# Fitting a minibinder to the helices of a hemerythrin-like domain

How does a small protein grip a helical surface where glycine and alanine lie among long, charged side chains? The small residues offer little to hold, while the charged ones are costly to strip of water. That was the problem facing a 66-residue minibinder against a hemerythrin-like domain-containing protein from unclassified Rhodospirillales. However plausible they seem, the structures and binding effects described here were predicted, never measured.

Target sequence: MKRPTLEWSDKFLIGIEELDYEHHCLVDDINKLHRELAGRKGADKDIELIKDTLGEIHARMQAHFALEEHVMEADAYPHYWEHKAEHEKLLDDYTEFMTKFERDPNMDDQEAMEDTLRLWIVDHIIASDKKMSRMIKDANK

Starting binder: QFKWTRRGKKKRLKILLEALRYLGDGDEDFVDPDDVDDLDDDELDEGIRRALEALERSRRRRRRRR

Predicted structure:
């Protein structure tokens, strides 16, 4: 299976500078992880480098979702609990991936799991975060 | 359990501190992100613990709807 990197483009922009910066960092780190996982197999993998990138993505998601939840509550976003549930599921699934990597850095389904998480993060940004930003901005006008 | 590398812990703390500044809960007592590289392991672990607690308090205070 061909696993192209994500190409950053205007479709990722939600119009909130701090969140757009964090989204760009996430996309960059996801692309980095993709290259690190795809570049070598077995004993040639740089396990510590991959762990560092996995951890960086987790930390950025955790911090970013906390900021979004703070903003949603402050503006009384009507879909707060649905959006928060998406955050919780993404973090839970990502944490499970990190734990599986720690136990078995050479597991066979690693690339498929990474692709699934990558698609979920991207879909969250393009759909849920963009909807949130549009509705919050409209309410503040 | 995921075991963070030392380098990973430093990156983690820097990211958490940046978020706390945006939230306005970034207490001035937290270490400057530029100084994170100078922390020993115990200081890193304590800094991460405090940062995570601050992020969780922000989430818990917003459990009710109005």
């Amino acid at each position: 299976m061909k696993r192209p990197t994500l190409e950053w483009s205007d479709k990722f922009l939600i119009g909130i500078e701090e969140l757009d910066y964090e989204h760009h960092c996430l996309v960059d780190d996801i692309n980095k992880l993709h290259r690190e996982l795809a570049g070598r197999k077995g004993a040639d993998k740089d396990i510590e480098l991959i762990k560092d990138t996995l951890g960086e993505i987790h930390a950025r998601m955790q911090a970013h979702f906390a900021l979004e939840e703070h903003v949603m509550e402050a503006d009384a976003y009507p879909h707060y609990w649905e959006h928060k549930a998406e955050h919780e599921k993404l973090l839970d699934d990502y944490t499970e991936f990190m734990t599986k990597f720690e136990r078995d850095p050479n597991m066979d389904d690693q690339e498929a799991m990474e692709d699934t998480l990558r698609l979920w993060i991207v879909d969250h940004i393009i759909a849920s975060d963009k909807k949130m930003s549009r509705m919050i901005k409209d309410a503040n006008k | 359990q995921f075991k963070w590398t030392r380098r990973g812990k430093k990156k983690r703390l820097k990211i958490l501190l940046e978020a706390l500044r945006y939230l306005g809960d970034g207490d001035e007592d937290f270490v400057d992100p530029d100084d994170v590289d100078d922390l020993d392991d115990d200081e890193l672990d304590e800094g991460i613990r405090r940062a995570l607690e601050a992020l969780e308090r922000s989430r818990r205070r917003r459990r009710r709807r109005r």

The binder met the target mainly through its N-terminal loop, helix 1 and the end of helix 3. Each step made substitutions in the current lead, initially this starting design. Target residues are labelled as such; all others belong to the binder.

## The terminal loops and the flanking helices

The first step was T5Y/L23S/R62A. T5 had touched target E48 and hydrogen-bonded to target D52, L23 had rested on target L67 and H70, and R62 had engaged target H70 and E73. Predicted binding was far weaker, and no reliable pose emerged. Crowding at position 5 or lost hydrophobic surface at 23 may have been responsible.

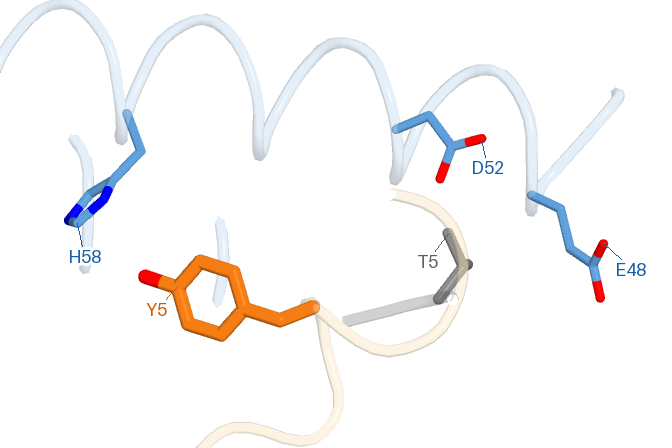
T5Y laid onto the earlier pose near target E48, D52 and H58, with the old side chain gray, the new one orange and target residues blue. These views use one predicted model apiece and draw its polar contacts as dashes; some don't hold up in repeat predictions, and the text doesn't count them.

In K3E/R64E, the lysine had made backbone hydrogen bonds with target K51 and E102, while the arginine had grazed target E73. The design ranked about the same and was set aside. E3 only brushed the target and E64 had no lasting partner, but new contacts through F2 and W4 may have compensated.

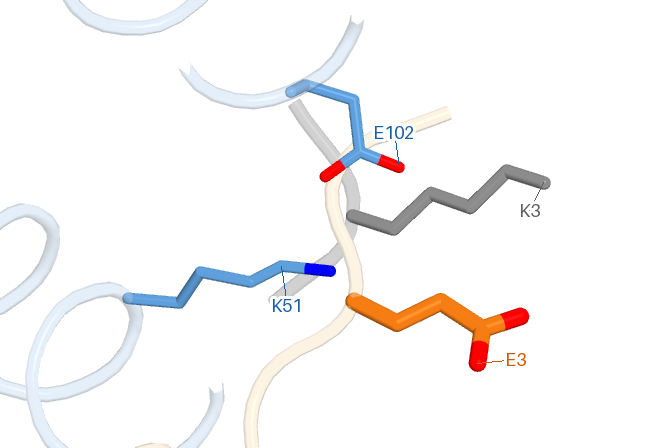
K3E beside target K51 and E102.

K3Q/S58V/R59V changed that lysine again, along with S58, which skimmed target H70, and R59, which formed a salt bridge with target E69 near the like-charged target K84. Expected affinity hardly moved, so the lead stayed. Q3 kept the backbone bonds, and V59 lay against target A66. Losing an attraction and a repulsion together may have evened out.

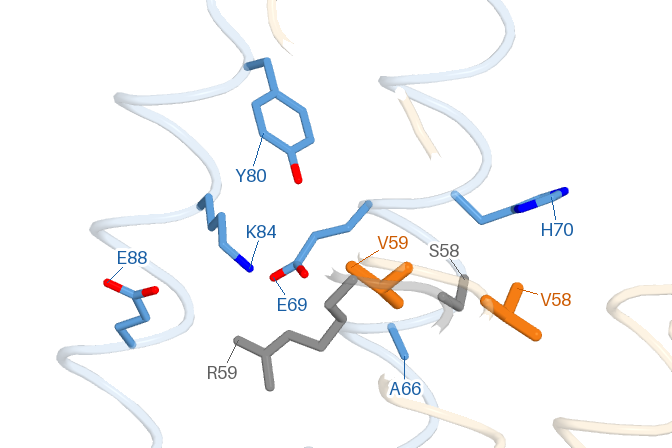
R59V and S58V among target A66, E69, H70 and K84.

R12I/R62A replaced an arginine resting on target A59 and another hydrogen-bonded to target H70. The pair was predicted to boost binding and became the current lead. I12 settled on target G55 and E56, and A62 on target E69 and Y80; the N-terminal loop traded K3's contacts for others through F2, W4 and T5. Glycine leaves a helix's backbone exposed, which may suit a compact hydrophobic partner, though neither substitution was tested alone.

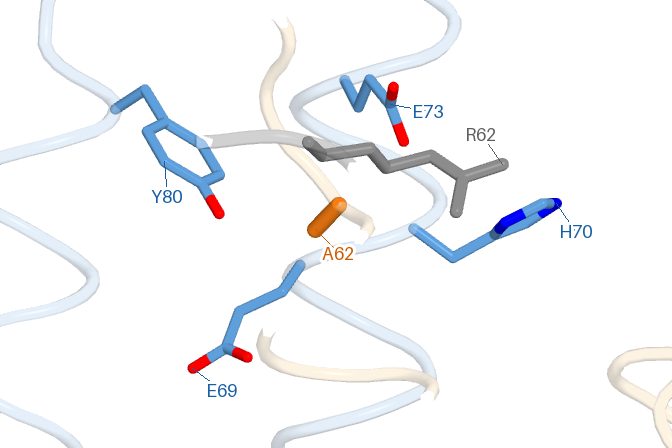
R62A with target E69, H70, E73 and Y80.

Next came L55F/R63D. L55 had touched target A63, and R63 had hydrogen-bonded with target Y77 and Y80. Predicted binding was essentially unchanged, and neither was kept. F55 extended to target A66 and D63 formed a salt bridge with target K84, but helix 1 lost contacts, possibly cancelling those gains.

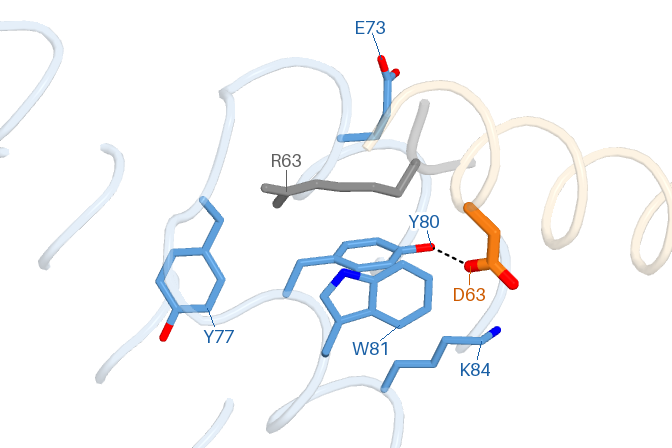
R63D near target Y77, Y80, W81 and K84.

W4S/R64N altered a tryptophan that covered target G55 and hydrogen-bonded to the backbone of target K51, plus the peripheral R64. This was expected to reduce affinity sharply. The binder adopted another pose, with S4 bonded to target Q62. Since position 64 had tolerated glutamate, the missing ring was the likelier cause.

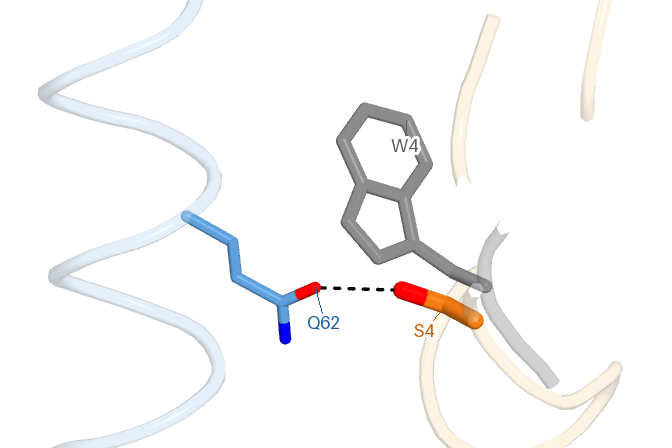
W4S and target Q62, with the old binder laid onto the new pose.

## Helix 1 and the middle of the site

In I15V/A19L/R65K, I15 had spanned target E56, A59 and R60, A19 had faced target A63, and R65 had lacked a regular partner. The variant ranked far worse. It sat differently, with V15 on target R60 and A63 and L19 over target E18, Y21 and E22. Leucine perhaps needed more room than the close approach at position 19 allowed.

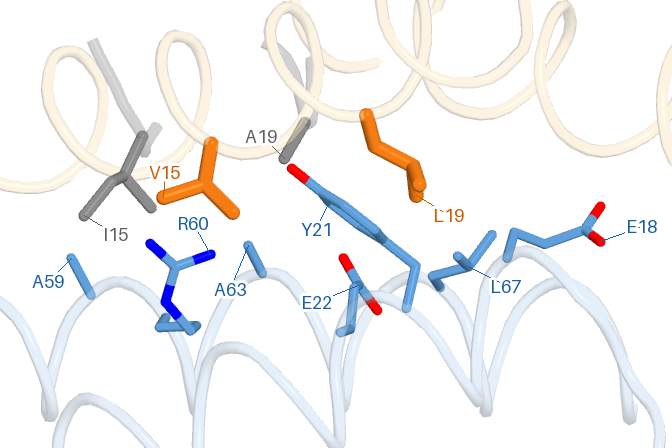
I15V and A19L with target E18, Y21, E22, R60 and A63.

I12F/I15V paired the same trimming at position 15 with enlargement of the isoleucine on target G55 and E56. It was predicted to diminish binding greatly, and the binder could not be placed with confidence. Valine at 15 had now appeared in two large losses, but always alongside a bulkier neighbour, so its own role remained uncertain.

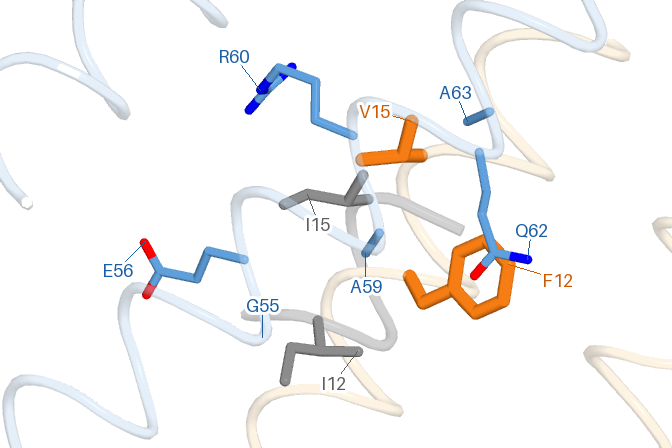
I15V and I12F near target G55, E56, A59 and R60.

I12V/L55Y shortened that same isoleucine at 12 and put a ring in place of the leucine on target A63. Modelled binding was much weaker. V12 kept its partners and Y55 added target A66, yet the pose shifted, separating A19 from target A63 and R63 from target Y80. Phenylalanine had been tolerated at 55, which suggested the hydroxyl or the smaller residue at 12 was at fault.

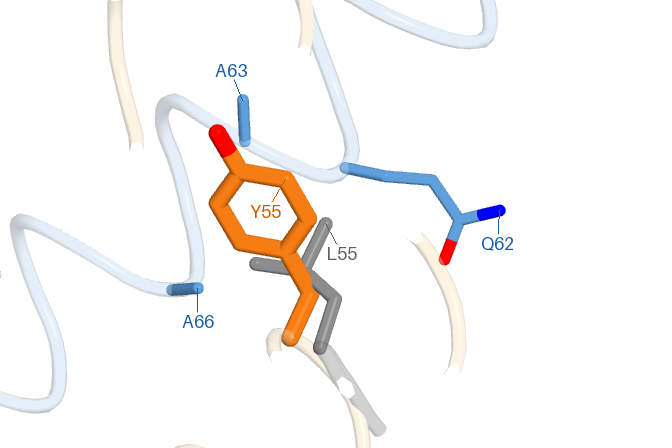
L55Y beside target Q62, A63 and A66.

## The N-terminal loop and the edges of the site

Before Q1E/F2L/R61D, F2 had nestled among target K51, L54, M98 and E102, whereas Q1 and R61 had only grazed the target. The variant ranked level with the lead and was not adopted. L2 reached the same partners, suggesting that this patch did not require an aromatic ring.

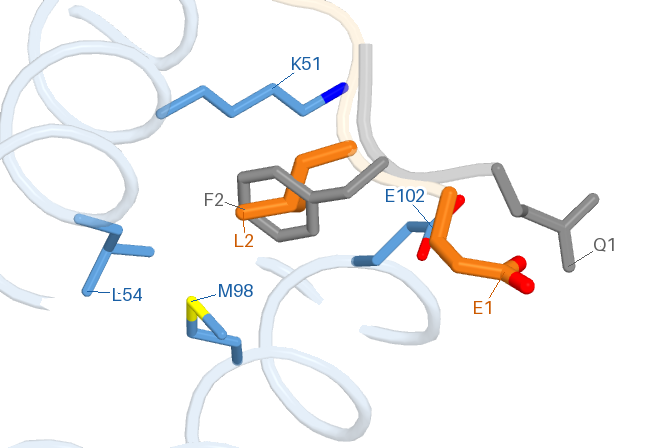
F2L and Q1E with target K51, L54, M98 and E102.

F2A/R61K/A62R cut that phenylalanine to a methyl group, changed the marginal R61, and replaced the alanine on target E69 and Y80. Predicted affinity was about the same, and the lead stood. The pose differed, however: A2 held nothing steadily, and R62 formed salt bridges with target E17 and E18. The tie therefore said little about position 2 in the original arrangement.

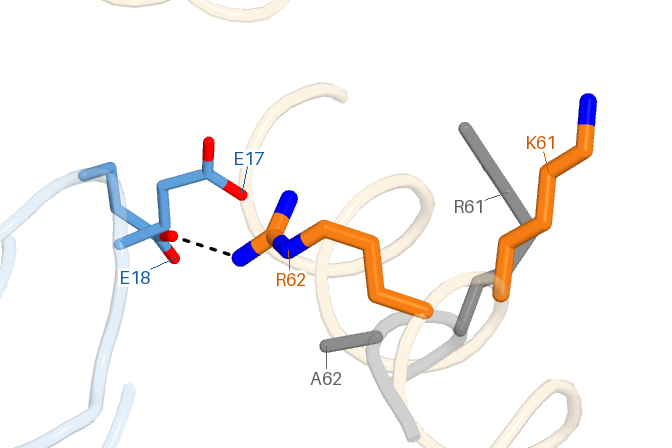
A62R and R61K with target E17 and E18, the old binder laid onto the new pose.

F2M/W4F/E18R changed the loop residues lying on target L54 and G55, respectively, and a helix 1 glutamate without a steady partner. The combination was expected to enhance affinity and became the current lead. M2 retained the patch, F4 covered target K51 and G55, and binder R18 formed a salt bridge with target E18 while leaning on target Y21. I12 also gained target A59, and A19 target L67. Reversing a charge near a target carboxylate was a plausible contributor, though its share could not be separated.

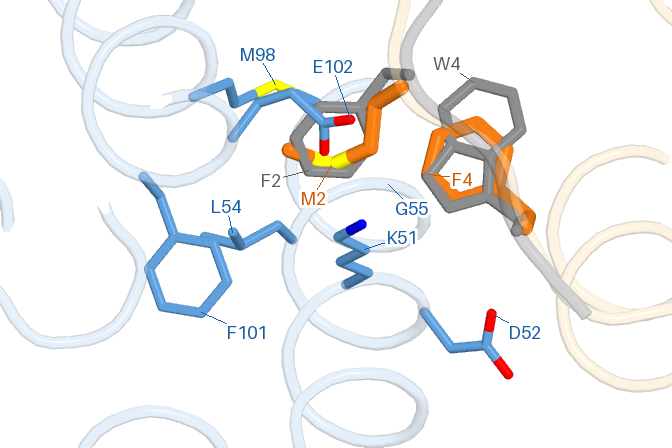
F2M and W4F against target K51, L54, G55, M98 and E102.

## The helical faces and their charged borders

I12H/R18W/R63M replaced the isoleucine over target G55, E56 and A59, the arginine paired with target E18, and a tail arginine that by now had no stable contact. The design ranked worse. H12 kept only target A59 and W18 disengaged, losses that apparently outweighed M63's new contact with target W81 and K84.

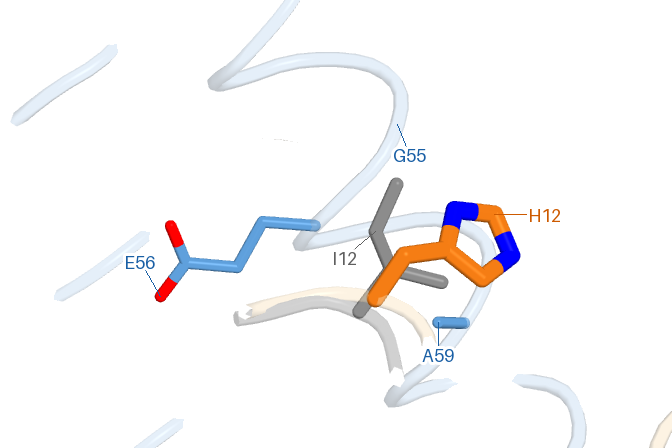
I12H above target G55, E56 and A59.

In K3H/L23V/R66Q, only L23 had been well engaged, against target A66, L67 and H70. Computed binding held steady, and the lead was retained. V23 touched the same residues, while H3 and Q66 stayed peripheral. A smaller hydrophobic side chain seemed sufficient at 23.

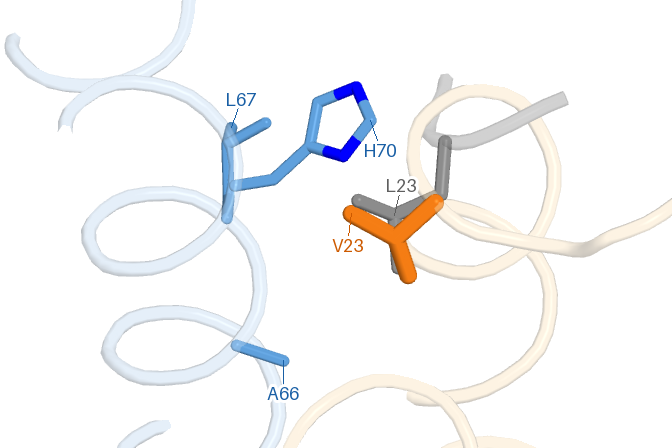
L23V against target A66, L67 and H70.

I15K/R18N/R59K involved the isoleucine on target E56, A59 and R60, the salt bridge to target E18, and R59, now paired with target E69 and E88. Predicted binding was weaker. K15 bridged to target E56 but approached the positive target R60, N18 had no lasting contact, and K59 kept only target A66. The lost salt bridges probably contributed, although an earlier lead had tolerated valine at 59.

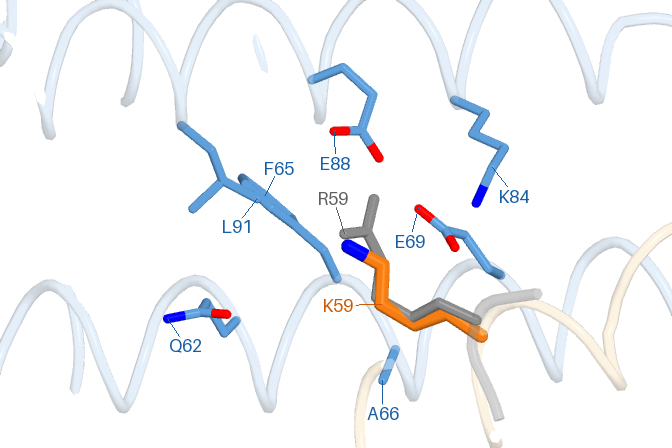
R59K among target A66, E69, K84 and E88.

With G8Y/L55I/A62K, the glycine had skimmed target D52 and E56, the leucine had sat on target A63, and the alanine had lightly touched target E73 and Y80. The set was predicted to diminish binding. Y8 pressed on target D52 and E56, I55 on target Q62 and A63, and K62 on target Y80. Yet K11, I12 and I15 all lost contacts, as though the tyrosine had propped helix 1 away.

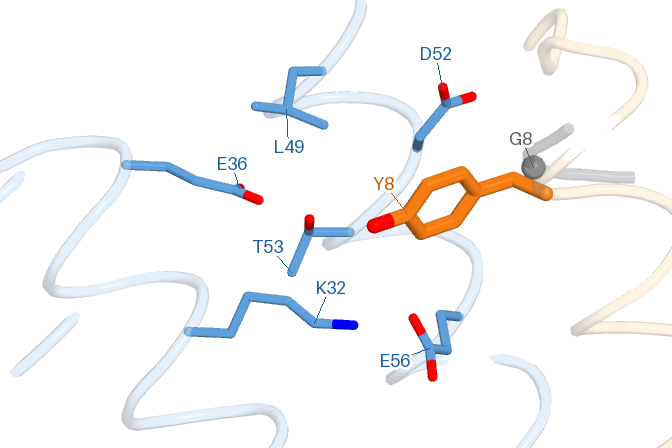
G8Y near target D52, T53 and E56.

T5N/R59Y exchanged the threonine hydrogen-bonded to target D52 and the arginine bridging target E69 and E88. Expected affinity fell steeply. In a different pose, N5 had no consistent partner and Y59 lay against target I16, V71 and D75. Removing polar anchors at both ends may have released the original arrangement.

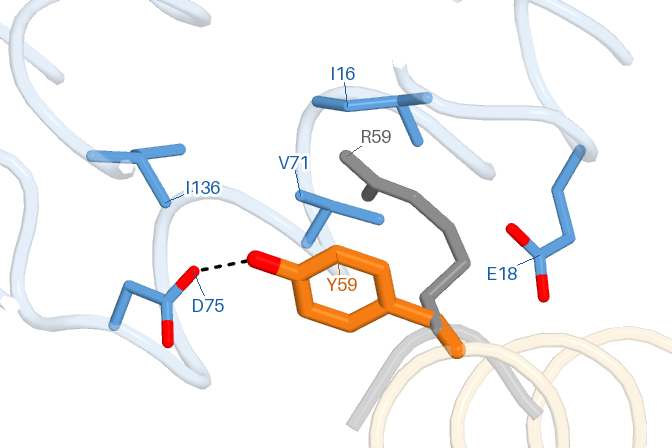
R59Y with target I16, E18, V71 and D75, the old binder laid onto the new pose.

F4W/G8E/K11L changed the ring on target K51 and G55, the glycine near target D52 and E56, and the lysine salt-bridged to target E56. It ranked far worse, leaving no trustworthy pose to inspect. Tryptophan had served in earlier leads, so suspicion fell on adding an acid and removing a base beside the target's carboxylates.

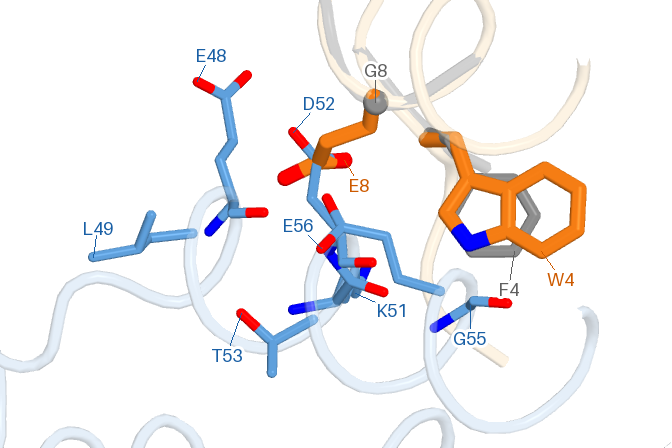
F4W and G8E laid onto the earlier pose near target K51, D52, G55 and E56.

## The whole interface

The best design came from the F2M/W4F/E18R step and carried F2M/W4F/R12I/E18R/R62A in all. It ranked better than the start, with a confidently predicted interface.

Final binder: QMKFTRRGKKKILKILLRALRYLGDGDEDFVDPDDVDDLDDDELDEGIRRALEALERSRRRARRRR

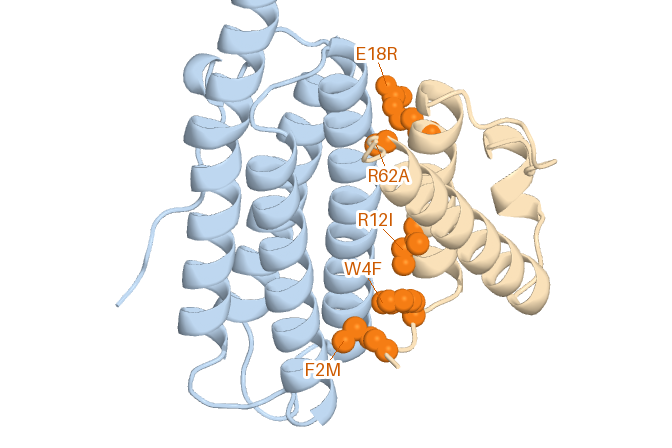
The final complex, with the target pale blue, the binder pale orange and side chains that differ from the start as orange spheres.

Because substitutions always came in groups, preferences at single positions remained inferences. In the N-terminal loop, the predictions favored a hydrophobic residue at 2 for target L54 and M98, an aromatic ring at 4 over target G55, and threonine at 5 for target D52. Along helix 1 they favored isoleucines at 12 and 15, small residues at 8 and 19, and leucine or valine at 23. Around that nonpolar strip, K11, R18 and R59 supplied positive partners for the target's glutamates, while positions 3, 61 and 66 appeared permissive.

The predictions argued against losing the ring at 4, crowding helix 1's close approach, putting polar residues at 12, 15 or 23, and adding negative charge opposite target D52 and E56. On this surface they preferred a close-fitting hydrophobic face bordered by complementary charges.